The binder covers a largely hydrophobic surface, made of strands and neighboring loops, on the epsilon subunit of ATP synthase F1 from Pseudomonadota. It is a nanobody, and it reaches this surface with all three CDR loops. Every structure and outcome here is a model prediction, so experiments could show something different.

Target sequence: MKFTLLTPAQQLAETEATYVTVAGEAGDFGVLPGHMPLVSTLRPGGTVSVTDKDGKTETFTVSAGVAEVSPTSVVILAETATRA

Starting nanobody: QVQLQESGGGLVQAGGSLRLSCAVSGSSSRIYRIDWYRQAPGKQRELVASLHVFDITLYADSVKGRFTITRDNAKNTVYLQMNSLKPEDTAVYYCHARSRRSSSPGGAEEYWGQGTQVTVSS

Folding the sequences together gives this model.
Amino acid sequence: MKFTLLTPAQQLAETEATYVTVAGEAGDFGVLPGHMPLVSTLRPGGTVSVTDKDGKTETFTVSAGVAEVSPTSVVILAETATRA
Amino acid sequence: QVQLQESGGGLVQAGGSLRLSCAVSGSSSRIYRIDWYRQAPGKQRELVASLHVFDITLYADSVKGRFTITRDNAKNTVYLQMNSLKPEDTAVYYCHARSRRSSSPGGAEEYWGQGTQVTVSS
């Protein structure tokens, strides 16, 4: 599944992911390929992690924003984000 | 509920410019993404440009550098400025919005306008 992390300043990440974790305001959740469509607000100061097809994991600290999930993609939209 | 009304389409010579407008009305506070799509005769509808929360913009490769998506919050209107138009840009252009539901997480709600025709003559 395609993972994309966007801020107004730049695209911070784009990769083929096997697993993504998201700090949603209602609670943390994980995303595997084929996940049902959903939209969640991000918990400000929370963590988003992405594991690629090689098993490598990147972690980001994010502001307020939105996670958009489909069976084939995860798009994180945040006002700010930094690599942890 | 969200309603989208496009305007600004028409006939223009190649190399010319048009600005499309998408007036947004109704309960728009949960919209996190507004897009322009286009559909040429015999082709599938394709994404042209997106304006996301925080003014994050994305463009299809075929229009980068020529098209610009912007908004005017006072008028609750999103624009597509199309410059250096080519005959290949001829299509019906649709405004599209995705909105969060009031409880999050949840499914997105999608809304479409009626479309506006853009015709670029050679």

Numbering runs sequentially along each chain and follows no antibody scheme. Each step makes replacements in the baseline, the best nanobody so far, and is compared with it.

Q: What follows from changing arginine 33 to lysine, phenylalanine 54 to valine and serine 104 to glutamate? Arg33 (CDR1) forms a salt bridge with target Glu68. Phe54 (CDR2) lies against target Pro8, Gly65, Leu77, Ala78 and Glu79, and Ser104 (CDR3) hydrogen-bonds to the backbone of target Thr41.

A: The combination is predicted to impair binding. Lys33 loses the bridge, and the smaller Val54 reaches only Glu79. Glu104 adds contact with Thr41 but brings its negative charge near target Glu25. Any of these could contribute, and the baseline stands.

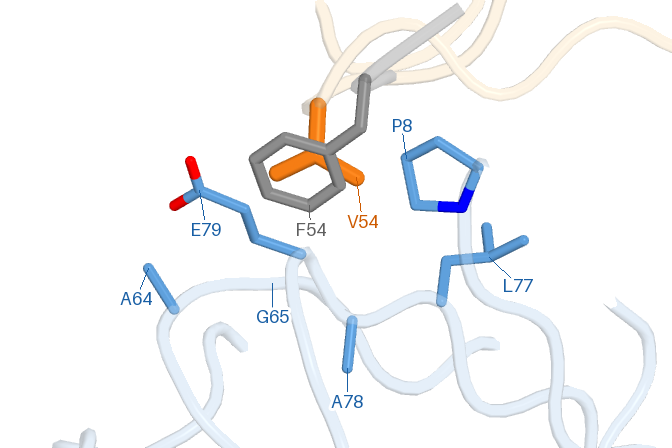
Phenylalanine 54 (old side chain, gray) to valine (new, orange), with target residues in blue, including Pro8, Leu77 and Glu79. Each close-up shows one of several predicted models, with close polar atoms joined by dashes; the text counts only contacts that most of the models share.

Q: Ala108 in CDR3 only grazes target Val39. How does alanine 108 to proline fare?

A: It is computed to be favorable and enters the baseline. Pro108 rests against Val39, and the binder's Gly107 gains a backbone hydrogen bond with target Pro37. The ring probably steadies the loop, outweighing contacts lost by the binder's Phe54, Ser104 and Pro105.

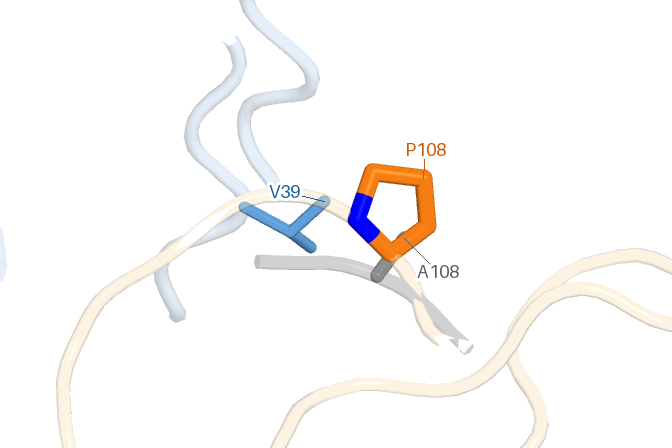
Alanine 108 to proline, beside target Val39.

Q: What about arginine 30 to serine, aspartate 55 to glycine and proline 108 to alanine? Arg30 (CDR1) and Asp55 (CDR2) have no lasting target contact, while Pro108 rests on target Val39.

A: This set is predicted to be strongly deleterious and is dropped. Ser30 and Gly55 also stay clear of the target. Ala108 again skims Val39, and the bond from binder Gly107 disappears, although Ser104 and Pro105 regain contacts. Undoing the proline probably explains part of the loss.

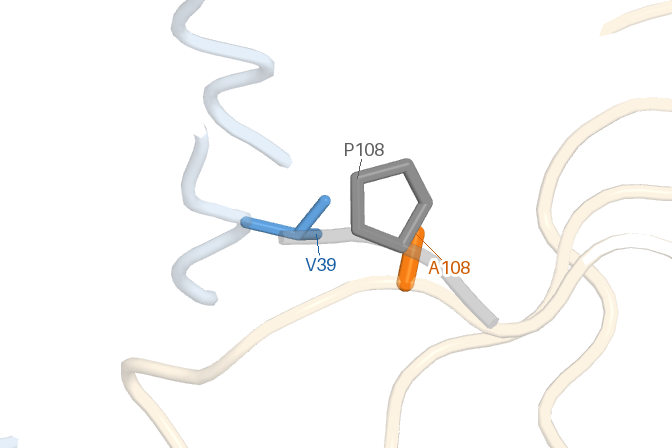
Proline 108 to alanine, beside target Val39.

Q: What happens with tyrosine 32 to methionine, phenylalanine 54 to lysine and glycine 106 to tyrosine? Tyr32 (CDR1) covers target Val39, Val66 and Glu68 and hydrogen-bonds to the last. Phe54 meets target Pro8, Gly65, Ala78 and Glu79, and Gly106 (CDR3) pairs backbones with Val39.

A: Binding is predicted to be severely impaired, so the baseline is kept. The variant cannot be placed reliably on the target, leaving its contacts unknown. Removing two interface rings while crowding a glycine position may simply be too much.

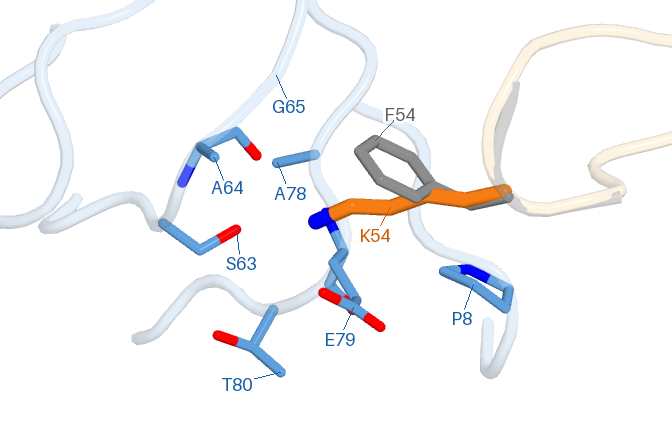
Phenylalanine 54 to lysine, overlaid on the earlier pose near target Pro8, Gly65, Ala78 and Glu79.

Q: With Pro108 lying against target Val39, what does proline 108 to valine do?

A: It is computed to be highly unfavorable, and proline stays. Val108 touches target Leu38 as well as Val39, but binder Gly107 loses its bond to target Pro37. Since both alanine and valine fall short, proline's restraint of the backbone seems to matter more than hydrophobic contact.

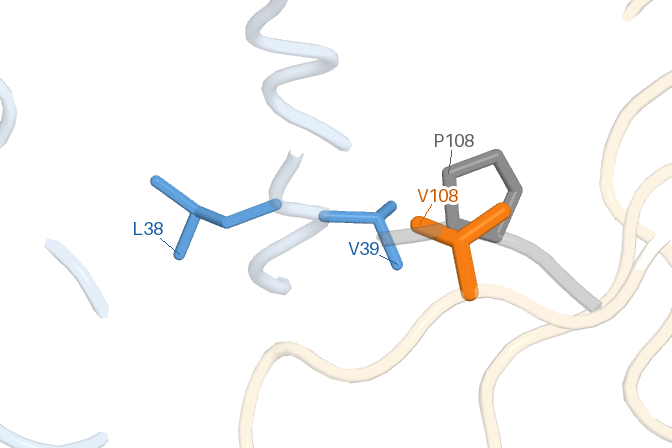
Proline 108 to valine, with target Leu38 and Val39.

Q: In CDR3, Ser104 now has no stable contact and Pro105 just brushes target Leu38. What comes of serine 104 to glycine with proline 105 to isoleucine?

A: The pair is predicted to be neutral and is not adopted. Gly104 makes no steady contact and Ile105 hardly reaches Leu38, though binder Phe54 recovers target Leu77. This stretch apparently lies too loosely for the replacements to count.

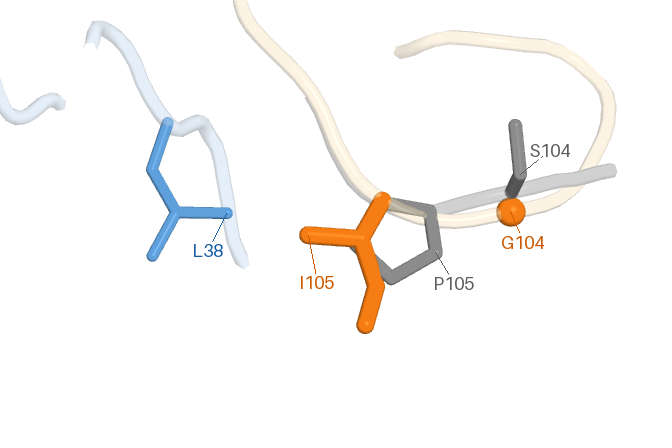
Proline 105 to isoleucine and serine 104 to glycine, near target Leu38.

Q: And proline 105 to isoleucine alone, starting from the same faint touch on target Leu38?

A: No appreciable change in binding is predicted, and the baseline remains. Ile105 also just grazes Leu38, so presumably little of its hydrophobic surface is buried.

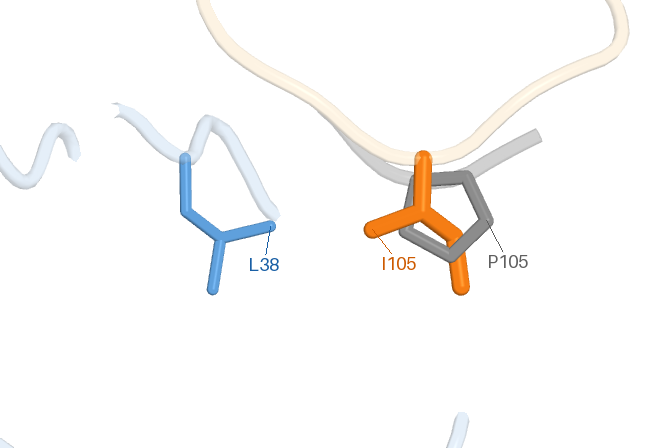
Proline 105 to isoleucine, near target Leu38.

Q: How do leucine 58 to phenylalanine and glycine 106 to phenylalanine fare? Leu58 (CDR2) now scarcely meets target Leu6, and Gly106 hydrogen-bonds to the backbone of target Val39.

A: Together they are computed to be unfavorable, and neither is kept. Phe58 settles on Leu6 and Phe106 on target Met36, while the backbone bond to Val39 passes to binder Pro105. That shift suggests the ring at 106 displaces the loop, though the two effects are not separated.

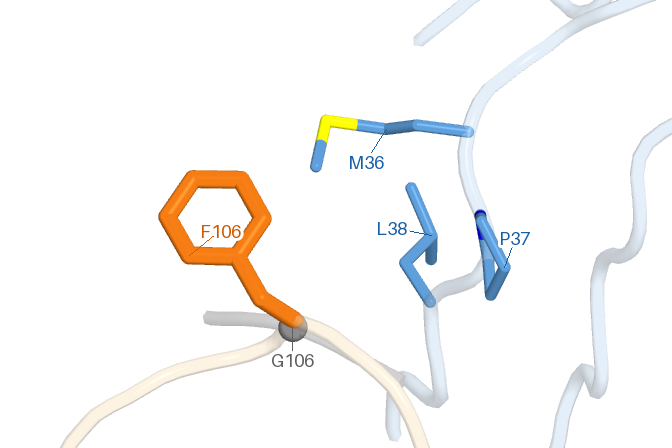
Glycine 106 to phenylalanine, with target Met36, Pro37 and Leu38.

Q: His52 (CDR2) leans on target Leu77, and Arg100 (CDR3) on target Val39 and Thr41. What is the effect of histidine 52 to tyrosine with arginine 100 to valine?

A: The pair is predicted to improve binding, and both join the baseline. Tyr52 keeps Leu77, while Val100 retains only Val39. A larger ring may cover the leucine better, and valine may suit a nonpolar neighbor better than charged arginine does. Either could be responsible.

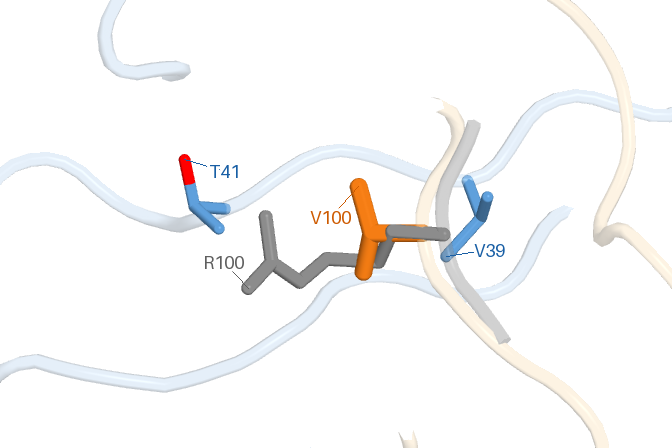
Arginine 100 to valine, with target Val39 and Thr41.

Q: Ile56 in CDR2 nestles against target Leu6, Thr7, Pro8 and Leu77. What does isoleucine 56 to valine bring?

A: The replacement is predicted to be deleterious, so isoleucine stays. Val56 no longer reaches Leu77, although binder Val100 picks up target Thr41. Being one carbon shorter, valine probably fills this hydrophobic patch less well.

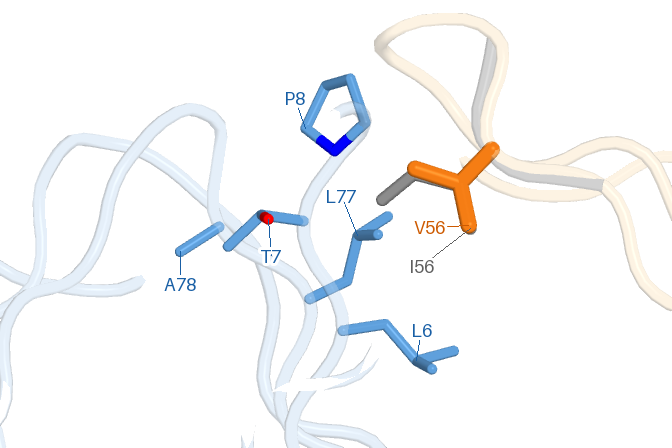
Isoleucine 56 to valine, with target Leu6, Thr7, Pro8 and Leu77.

Q: Pro105 still only skims target Leu38. What does proline 105 to isoleucine do in the present baseline?

A: It is computed to be neutral and is left out. Ile105 remains at the fringe of Leu38, apparently no better placed than before.

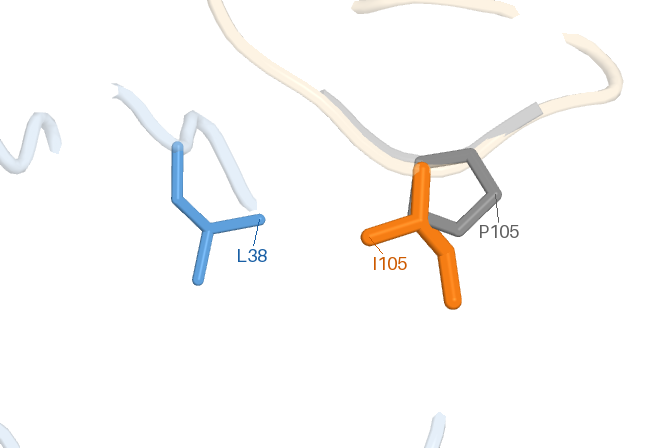
Proline 105 to isoleucine, next to target Leu38.

Q: What results from arginine 101 to proline, serine 104 to glycine and proline 105 to isoleucine? In CDR3, Arg101 grazes target Val39, Ser104 has no steady partner, and Pro105 brushes target Leu38.

A: This trio is predicted to be beneficial and becomes the baseline. Ile105 now sits among target Ala26, Phe29, Leu38 and Ser40, and Gly104 pairs backbones with target Thr41. Binder Val100 gains target Val66, and Pro108 gains target Pro37 as Gly107 loses its bond there. Pro101 itself hardly touches the target but may reshape the loop so that isoleucine can engage. It is not tested alone, so the credit belongs to the combination.

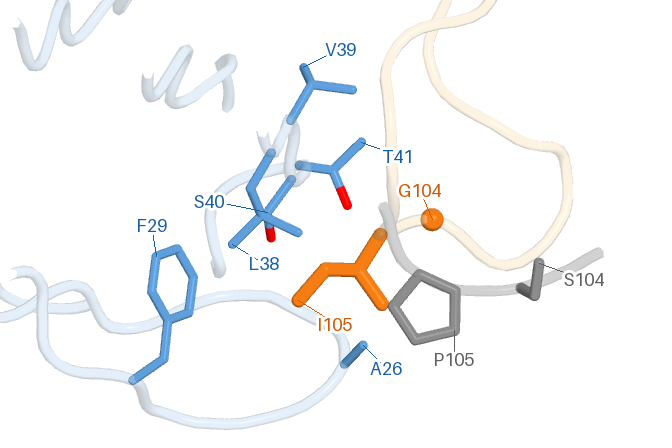
Proline 105 to isoleucine and serine 104 to glycine, with the old binder overlaid on the new pose near target Ala26, Phe29, Leu38, Ser40 and Thr41.

Q: Val53 (CDR2) contacts target Leu77, whereas Glu109 (CDR3) has no stable partner. How does valine 53 to isoleucine with glutamate 109 to tyrosine turn out?

A: Predicted binding is about the same, and the baseline holds. Ile53 extends to target Gly65 and Val66, while binder Val100 loses Val66, so the gain and loss may offset. Tyr109 finds no partner.

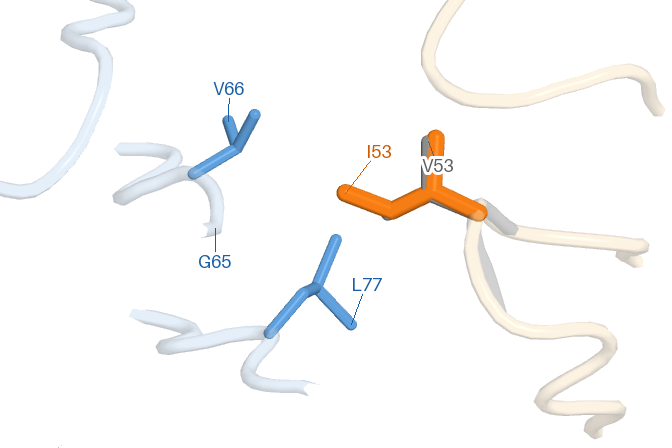
Valine 53 to isoleucine, with target Gly65, Val66 and Leu77.

Q: Neither Ser102 nor Ser103 in CDR3 steadily touches the target. What about serine 102 to proline with serine 103 to glycine?

A: These are predicted to be neutral and are set aside. Pro102 stays clear, and Gly103 merely brushes target Ala26. This part of the loop seems to be exposed and tolerant.

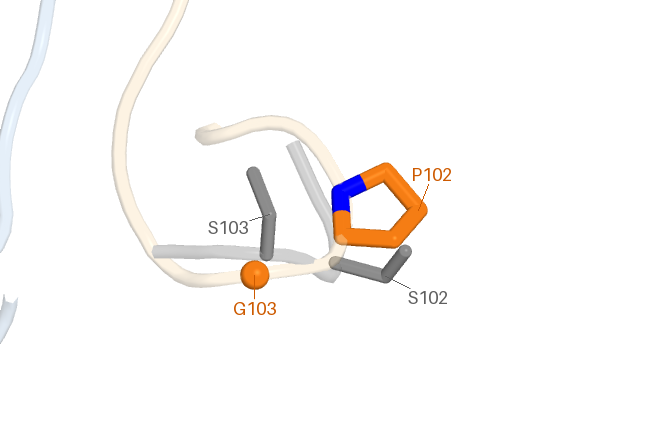
Serine 103 to glycine and serine 102 to proline, with no target residue near enough to show.

Q: What follows from tyrosine 32 to histidine with glycine 104 to threonine? Tyr32 covers target Val39, Val66 and Glu68 and hydrogen-bonds to Glu68, while Gly104 bonds to the backbone of target Thr41.

A: The pair is computed to be very unfavorable and is discarded. His32 keeps the same partners, and Thr104 keeps the backbone bond while also pressing on Thr41. The contacts do not explain the loss, though a branched residue might strain a turn suited to glycine.

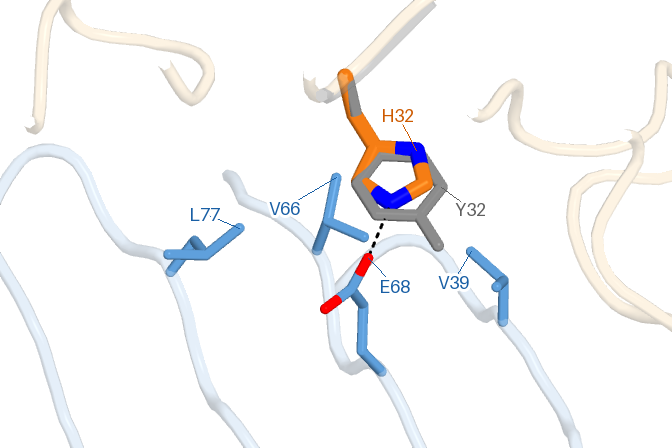
Tyrosine 32 to histidine, with target Val39, Val66 and Glu68.

Q: How do valine 53 to isoleucine, arginine 98 to alanine and serine 103 to glycine fare? Val53 touches target Leu77, Arg98 (CDR3) forms a salt bridge with target Glu68, and Ser103 has no steady contact.

A: The set is predicted to be neutral, leaving the baseline in place. Ile53 adds target Gly65 and Val66, Gly103 skims target Ala26, and Ala98 gives up the bridge. That bridge may be dispensable because the binder's Arg33 and Tyr32 also engage Glu68.

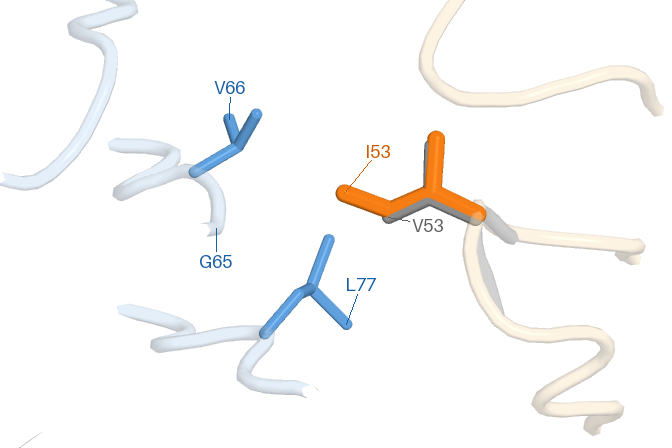
Valine 53 to isoleucine, beside target Gly65, Val66 and Leu77.

Q: What does valine 53 to isoleucine do by itself, where valine rests on target Leu77?

A: It too is computed to be neutral, and valine is retained. Ile53 again reaches target Gly65 and Val66, so there seems to be room for the extra carbon but little reward.

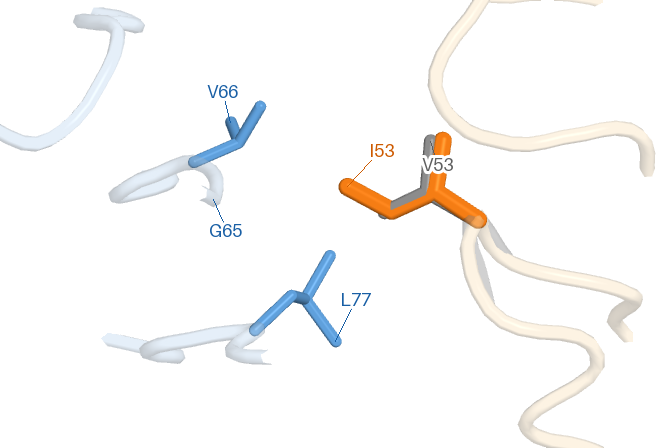
Valine 53 to isoleucine, shown with target Gly65, Val66 and Leu77.

Q: What about tyrosine 32 to histidine alone, at the ring that covers target Val39, Val66 and Glu68 and hydrogen-bonds to Glu68?

A: It is predicted to impair binding, so tyrosine stays. His32 keeps the hydrogen bond and both valines but no longer lies against Glu68, where binder Arg98 now packs. The smaller, more polar ring probably covers this site less well. The loss is milder than with Thr104 included, suggesting that threonine carries its own cost.

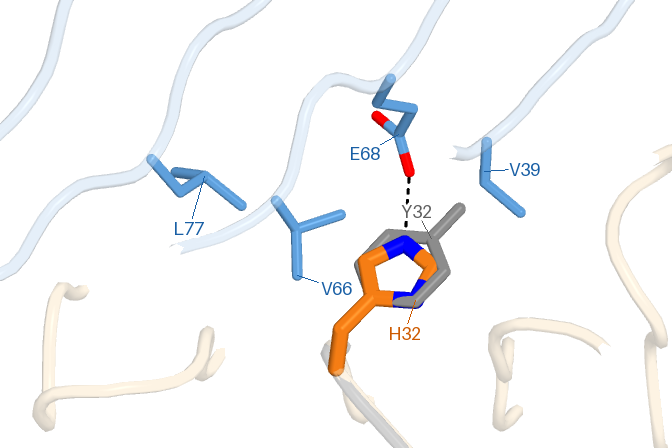
Tyrosine 32 to histidine, near target Val39, Val66 and Glu68.

The best design overall carries Tyr52, Val100, Pro101, Gly104, Ile105 and Pro108. It is predicted to bind far better than the starting nanobody, and its interface is modelled with confidence.

Final nanobody: QVQLQESGGGLVQAGGSLRLSCAVSGSSSRIYRIDWYRQAPGKQRELVASLYVFDITLYADSVKGRFTITRDNAKNTVYLQMNSLKPEDTAVYYCHARSVPSSGIGGPEEYWGQGTQVTVSS

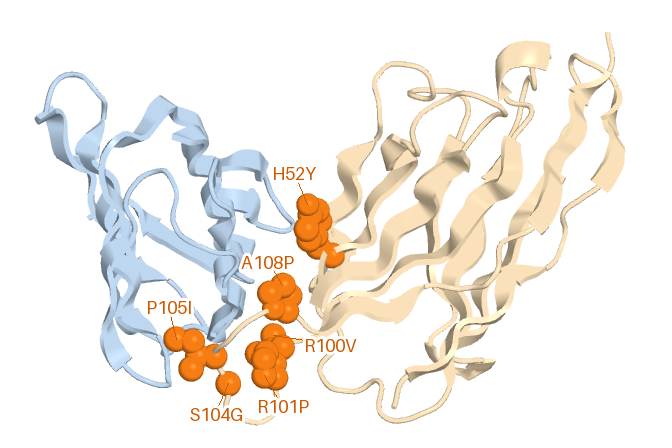
The final complex, with the target pale blue, the binder pale orange and side chains that differ from the start as orange spheres.

On this target, the predictions favor broad hydrophobic coverage with a few polar anchors. In CDR1, they favor tyrosine at 32 over the target's Val39, Val66 and Glu68, with Arg33 bridging to Glu68. The binder's Arg98 appears less important. In CDR2, the preferred arrangement has Tyr52 and valine or isoleucine at 53 on target Leu77, Phe54 spanning target Pro8 to Glu79, and Ile56 against target Leu6, Thr7 and Pro8.

In CDR3, shape seems to matter as much as chemistry. The predictions favor proline at 108, nonpolar Val100 as tested with Tyr52, and the grouping of Pro101, Gly104 and Ile105, which seats isoleucine by target Phe29 and Leu38. Glycines at 104 and 106 pair with the backbone of target Thr41 and Val39.

They disfavor histidine at 32, valine at 56, and alanine or valine at 108. On weaker evidence from combined replacements, they also argue against removing the ring at 54, putting an aromatic at 106, or placing threonine or glutamate at 104. Added contacts alone do not reliably improve predicted binding.